How does a small protein hold on to a site made of an exposed strand edge and the helix beside it? The strand offers backbone groups that need hydrogen-bond partners, while the side chains around it mix greasy leucines and valines with histidines and charged residues. A binder has to cover the nonpolar surface without leaving polar groups cut off from both water and a partner. Our target is a DUF5615 domain-containing protein from Cyanobacteriota, and our binder is a 66-residue minibinder. Every structure and binding outcome here is predicted by computation, and none is measured.

The target sequence is: MRILLDAQLPRSLVRPLQALGCDVLHTLDLPAGNRSSDQMISAIADHDQRVVFSKDADFVRSHLLRGTPARLLIVTTGNIGNPDPTALLLRALPELIHLFESHVLIELSRKALVIRL

The starting binder is: DPIRFEFDNGIPSLVATDGRLARRVVEEINRFARKKGGVASEVAAGRAPISLREVVRQFLEWERRQ

Predicted complex (target, then binder):
Amino acid sequence: MRILLDAQLPRSLVRPLQALGCDVLHTLDLPAGNRSSDQMISAIADHDQRVVFSKDADFVRSHLLRGTPARLLIVTTGNIGNPDPTALLLRALPELIHLFESHVLIELSRKALVIRL
Amino acid sequence: DPIRFEFDNGIPSLVATDGRLARRVVEEINRFARKKGGVASEVAAGRAPISLREVVRQFLEWERRQ
């Protein structure tokens, strides 16, 4: 699976995701780096056929209203005591790879996986 | 409850506590849709495809009858 990590997700995710067989790009490694807009991130991801991974609900609104980013994972880790999404993402990744073959909008939290059908 | 469906403006979402369970349920829904002569059959006959909301509703009704 080809992935574009939003700047709110840690760069430390890149190597573990690559180890699981993904082609991973982080927003901080883009030409605009930390100044990349959500619209720019979405356009790059769609042009390069990447799933956007983000914590920012604004991407969900953009996906639903404008159809971009075309494929989106939203990670919600705002629960008490554990802001780090790494373990959650790595545990779910094998199933996410399969689900994104036929689905385009998924939310992942510690409690549930939500798939827009 | 490990599986439920939510509807937002008539559009269904599957909520699952486990990714393997989510994948299995999606596969069962897709198999159910194909057995009902689903989207592909209706397109071949020149009819509009049935909505995913209707597929989910029929799947749940079918499951309750088993």

In the starting model, the binder's second strand pairs with the end of the target chain: binder P12, L14 and A16 make backbone hydrogen bonds with target L117, I115 and L113, respectively. The binder's first helix lies against target E95, H98 and H103. Each variant is made from the working design, the best so far, and compared with it. Changes are always in the binder.

With I11A, is binding to the target tightened or loosened? Greatly loosened, by the look of the prediction. I11, on the second strand, rests against target R116, and with alanine there the binder has no reliable placement on the target. A methyl group is probably too short to supply the contact this position needs. The working design is unchanged.

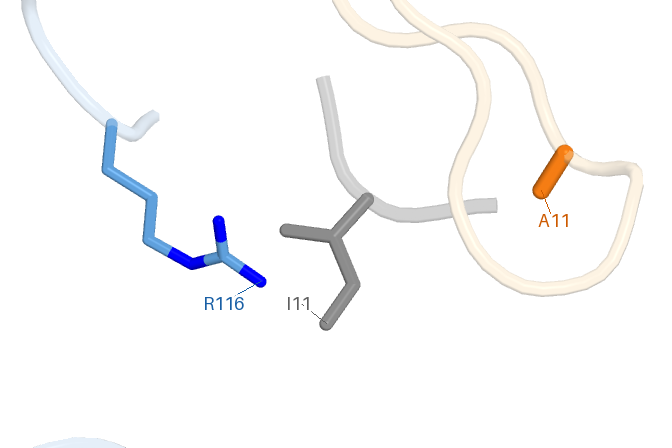
I11A laid onto the earlier design's pose, with the old side chain gray, the new one orange and target R116 blue. Only one of the repeated predictions is pictured each time, with dashes for its possible hydrogen bonds; the text counts only contacts that most of the models share.

What does G19A do to predicted affinity? It rises. G19, in the first helix, only grazes target E95 and L113, whereas alanine settles against target A92 and E95. The methyl group plausibly fills a small gap, and alanine also favors a helix more than glycine does. G19A is carried forward.

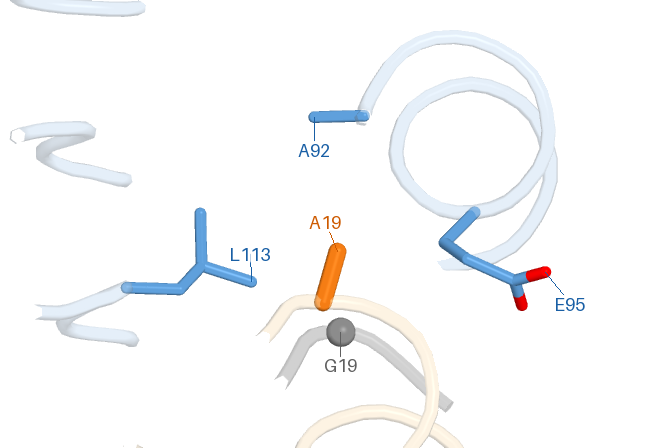
G19A beside target A92, E95 and L113.

Is I11R together with E63Y harmful or helpful to the complex? Helpful, in the model. R11 keeps the contact with target R116, despite bringing two positive charges close, and also reaches target L117, touching it and hydrogen bonding to its backbone. A long chain with a polar tip may gain enough to offset the repulsion. Position 63, in the third helix, makes no lasting target contact before or after. The contacts point to R11, but the two effects are not separated, and both changes are kept.

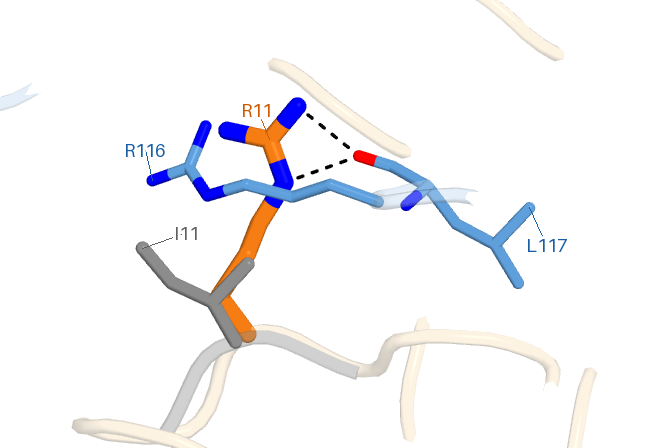
I11R beside target R116 and L117.

Would V26I with N30E strengthen the binder's grip? No, the predicted grip weakens. Both positions lie in the first helix. V26 touches target L99 and H103, and isoleucine adds target I115. N30 has no steady partner, and glutamate merely brushes target S102. Binder D8 also gains a salt bridge with target R116, so the added contacts do not account for the decline. Crowding at 26 or the new charge at 30 could be responsible, and neither change is kept.

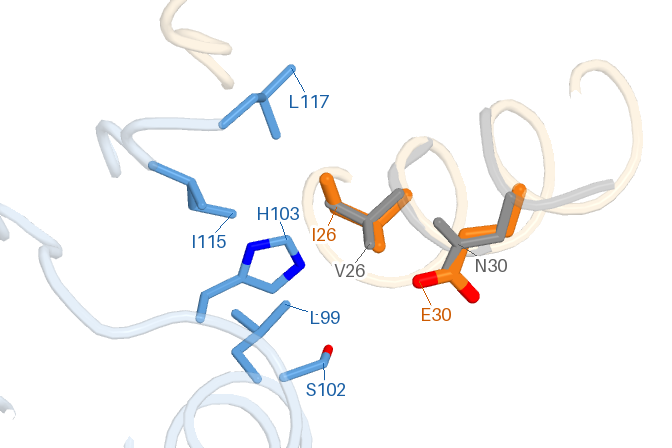
V26I and N30E with target L99, S102, H103, I115 and L117.

If the L14I variant were made, would it lose grip on the target? Yes, its grip is expected to loosen sharply. Either residue, in the middle of the pairing strand, bonds to the backbone of target I115 and touches target L117. The differences lie nearby: binder F5 leaves L117 and R11 leaves target R116, while binder D8 and S13 pick up R116. Isoleucine branches closer to the backbone, which may shift how its neighbors fit. L14 stays.

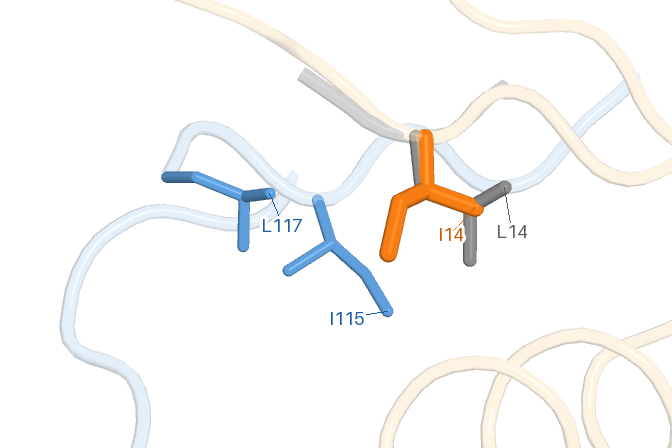
L14I beside target I115 and L117.

Is binding impaired by L52P? Not at all; predicted binding is enhanced. Leucine and proline both lean on target L117 from the third helix. Elsewhere, binder N30 gains a hydrogen bond to target S102, and V26 loses contact with target H103. Proline often disrupts helices but can suit their first turn, and its rigidity may help here, though the contacts do not settle the reason. L52P joins the working design.

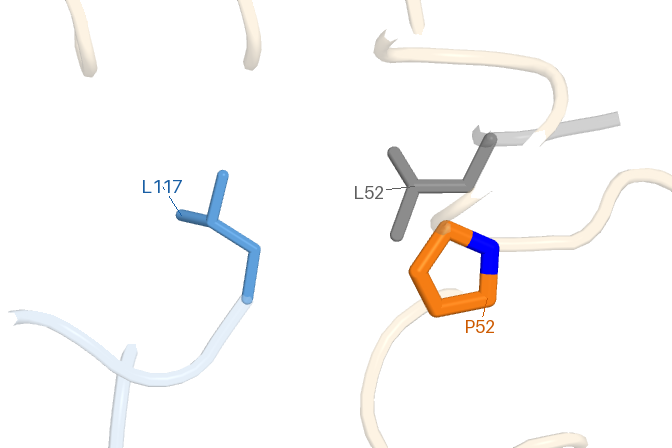
L52P beside target L117.

Does F5D tighten binding or loosen it? It loosens it drastically, judging by the prediction. F5 reaches from the first strand to cover target L117, and the aspartate variant finds no dependable binding arrangement. A short, charged side chain is presumably a poor substitute for an aromatic ring against leucine, and it may unsettle the binder's own fold too. F5 is retained.

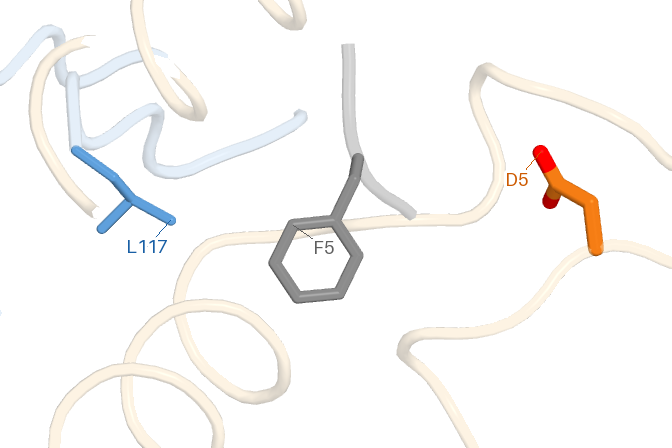
F5D laid onto the earlier design's pose, with target L117.

How does predicted affinity respond to A16L? It falls steeply. The strand's backbone hydrogen bond to target L113 survives, but the first helix changes partners. Binder A19 and R20 lose target E95, and R23 loses its hydrogen bond to target H98. New contacts from binder L14, A19 and A22 to target I115, L113 and L99, respectively, do not compensate. The larger side chain seems to push the helix out of place, so we keep A16.

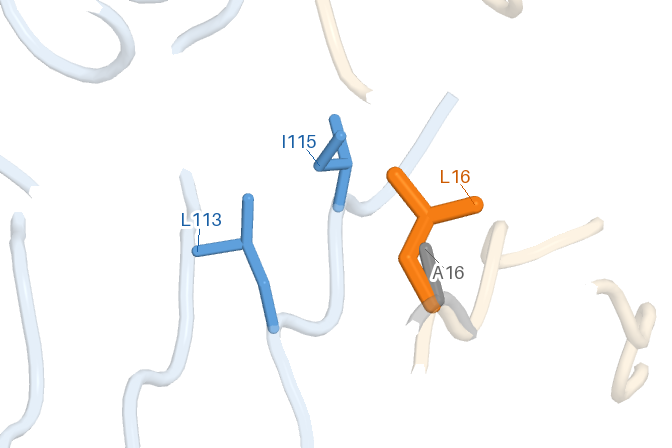
A16L beside target L113 and I115.

Do R23N and N30S together harm or help the complex? They are predicted to harm it. From the first helix, R23 forms a salt bridge with target E95 and a hydrogen bond with target H98. Asparagine hydrogen bonds to E95 and touches target H98 and L99, but has no charge to pair. Serine at 30 gives up the bond to target S102. Binder V26 regains target H103 and E27 bonds to H98, apparently without making up the difference. Either change could be the costly one, and both are dropped.

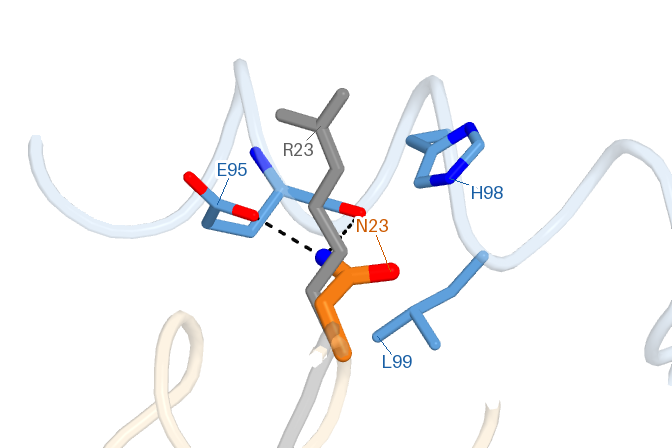
R23N with target E95, H98 and L99.

Would A22G strengthen the hold on the target? No, the modelled hold weakens. A22, in the first helix, lightly touches target L99, L113 and I115, and glycine keeps only the faint contact with I115. Binder R23 and V26 gain some packing, but N30 loses its bond to target S102. Removing the methyl group probably leaves a gap and makes the helix more flexible. A22 remains.

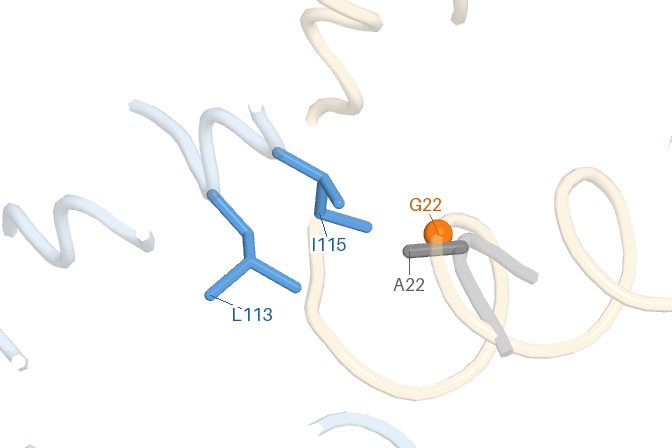
A22G beside target L113 and I115.

Would a G38V variant lose its grip? No, its predicted grip tightens greatly. This loop position has no steady contact with the target as either glycine or valine. Elsewhere, binder R23 gains packing against target E95, and S41 against target S102. The effect looks indirect: valine may restrict the loop in a useful shape, but the contacts alone do not explain so large a gain. G38V is carried forward.

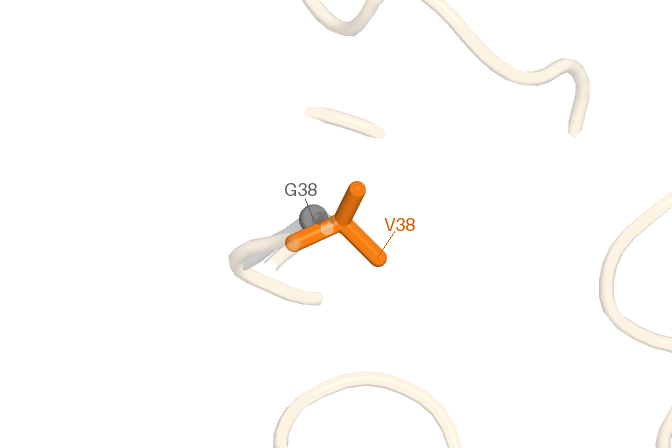
G38V, with no target residue close enough to be drawn.

Is binding impaired by T17W with A44V? No, the prediction is that it improves. At loop position 17, threonine and tryptophan alike only skim target K111 and A112. In the second helix, A44 has glancing contacts with target S102, H103 and L117, while valine sits squarely against H103. That closer fit is a plausible cause, although neither change is tested alone. Both enter the working design.

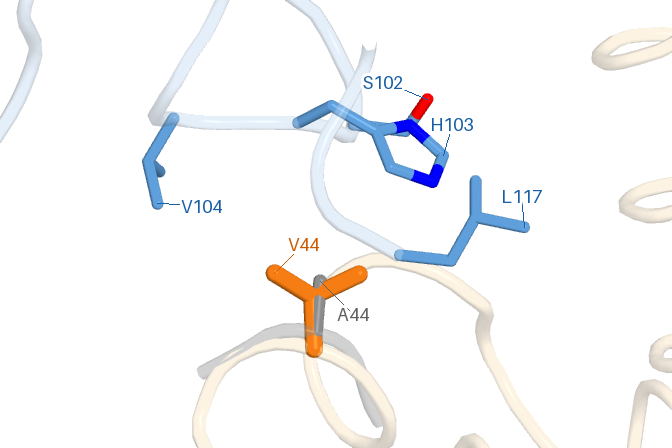
A44V with target S102, H103, V104 and L117.

With P12M, is binding tightened or loosened? Much loosened, by the look of the model. Methionine keeps proline's backbone hydrogen bond and packing with target L117. Its neighbor R11, however, loses both its bond and its packing there, and binder A22 loses target L113. Proline's ring may hold this end of the strand in the shape that directs R11 toward the target. P12 stays.

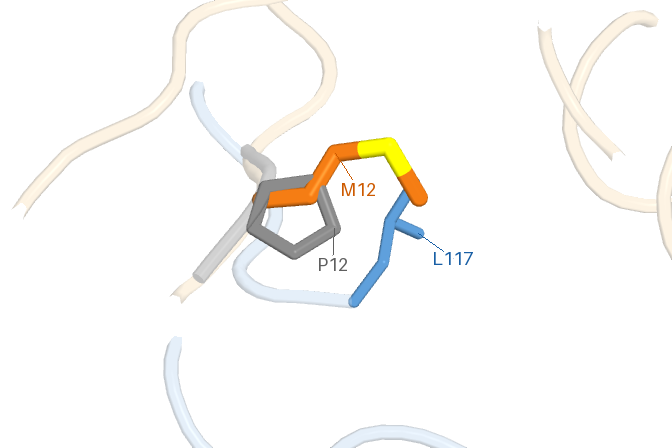
P12M beside target L117.

What happens to predicted affinity with V26L? It drops a long way. In the working design, V26 rests on target L99, whereas leucine reaches target H103, I115 and L117 instead. Along the same helix, binder A19 trades target A92 for L113, A22 loses L113, and N30 loses target S102. Binder D8 gains a salt bridge with target R116. As may be true of isoleucine here, the extra bulk seems to disturb how the helix sits. We keep valine.

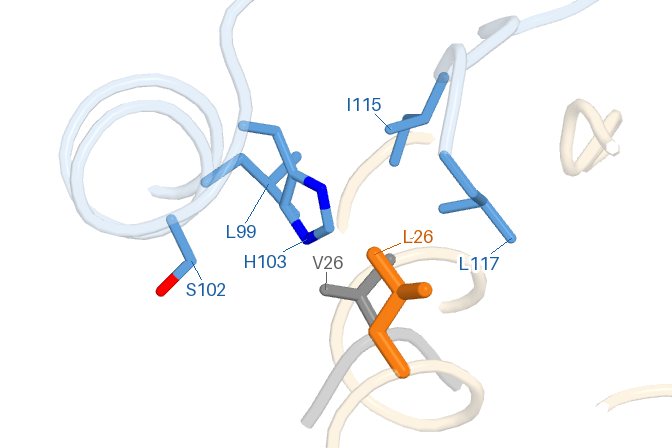
V26L with target L99, S102, H103, I115 and L117.

Is A16I harmful or helpful? Very harmful, according to the prediction. A16 pairs with the backbone of target L113, but the isoleucine variant cannot be placed on the target with confidence. Isoleucine generally suits strands, so this result, alongside that for leucine, suggests a lack of room. The working design keeps alanine.

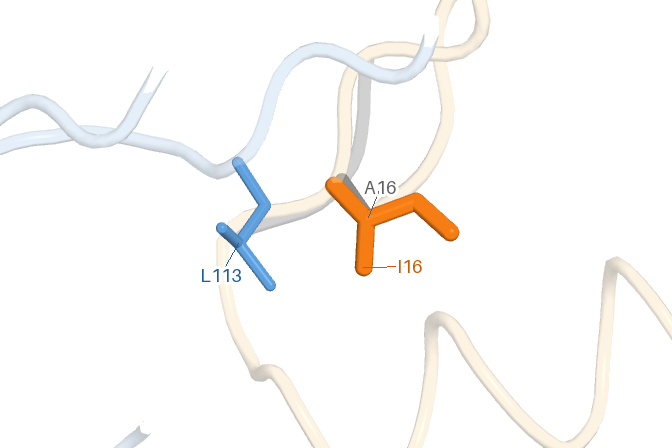
A16I laid onto the earlier design's pose, with target L113.

Would A22F with N30H strengthen the grip? No, the computed grip is far weaker. A22 now nestles against target L113 and N30 bonds to target S102, while the variant yields no trustworthy model of the complex. A phenyl ring may well be too large for the space at 22, but the histidine could also contribute. Neither change is kept.

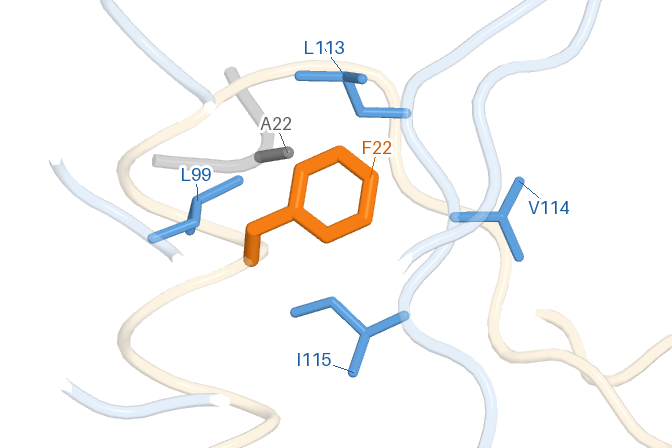
A22F with target L99, L113, V114 and I115.

The best design of the series therefore carries I11R, T17W, G19A, G38V, A44V, L52P and E63Y. It is predicted to bind far better than the start, and its interface is modelled with confidence.

Its sequence is: DPIRFEFDNGRPSLVAWDARLARRVVEEINRFARKKGVVASEVVAGRAPISPREVVRQFLEWYRRQ

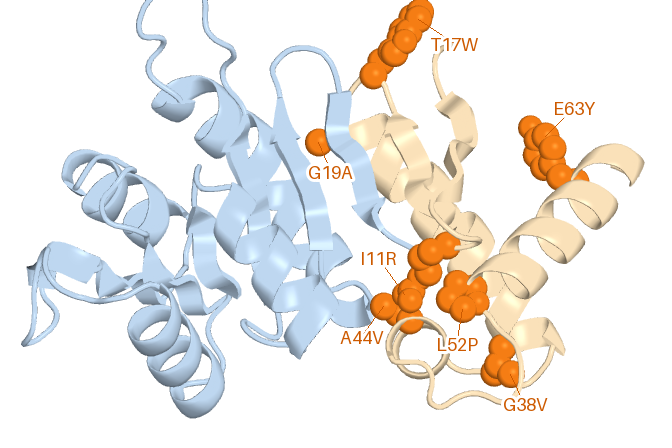
The whole final complex, with the target pale blue, the binder pale orange and the side chains that differ from the start shown as orange spheres.

So what does this target want from a binder? The predictions favor a strand that pairs with target L113, I115 and L117, with proline at binder position 12, leucine at 14 and a small alanine at 16. They favor nonpolar cover for target L117 from binder F5, P12, L14 and P52, and a side chain at 11 long enough to lie against target R116, with arginine also reaching the backbone of L117.

Along the first helix, they favor alanine over glycine at 19 and 22, and a compact valine at 26. The best model also pairs binder R23 with target E95 and H98, N30 with target S102, and V44 with target H103, though these positions are only ever changed in combination. Away from the interface, valine is preferred to glycine at loop position 38.

The predictions argue against alanine at 11, aspartate at 5, methionine at 12, isoleucine at 14, and added bulk at 16, 26 and probably 22. On this site, a side chain that keeps its own contacts, or adds more, can still lower predicted affinity, apparently by disturbing those of its neighbors.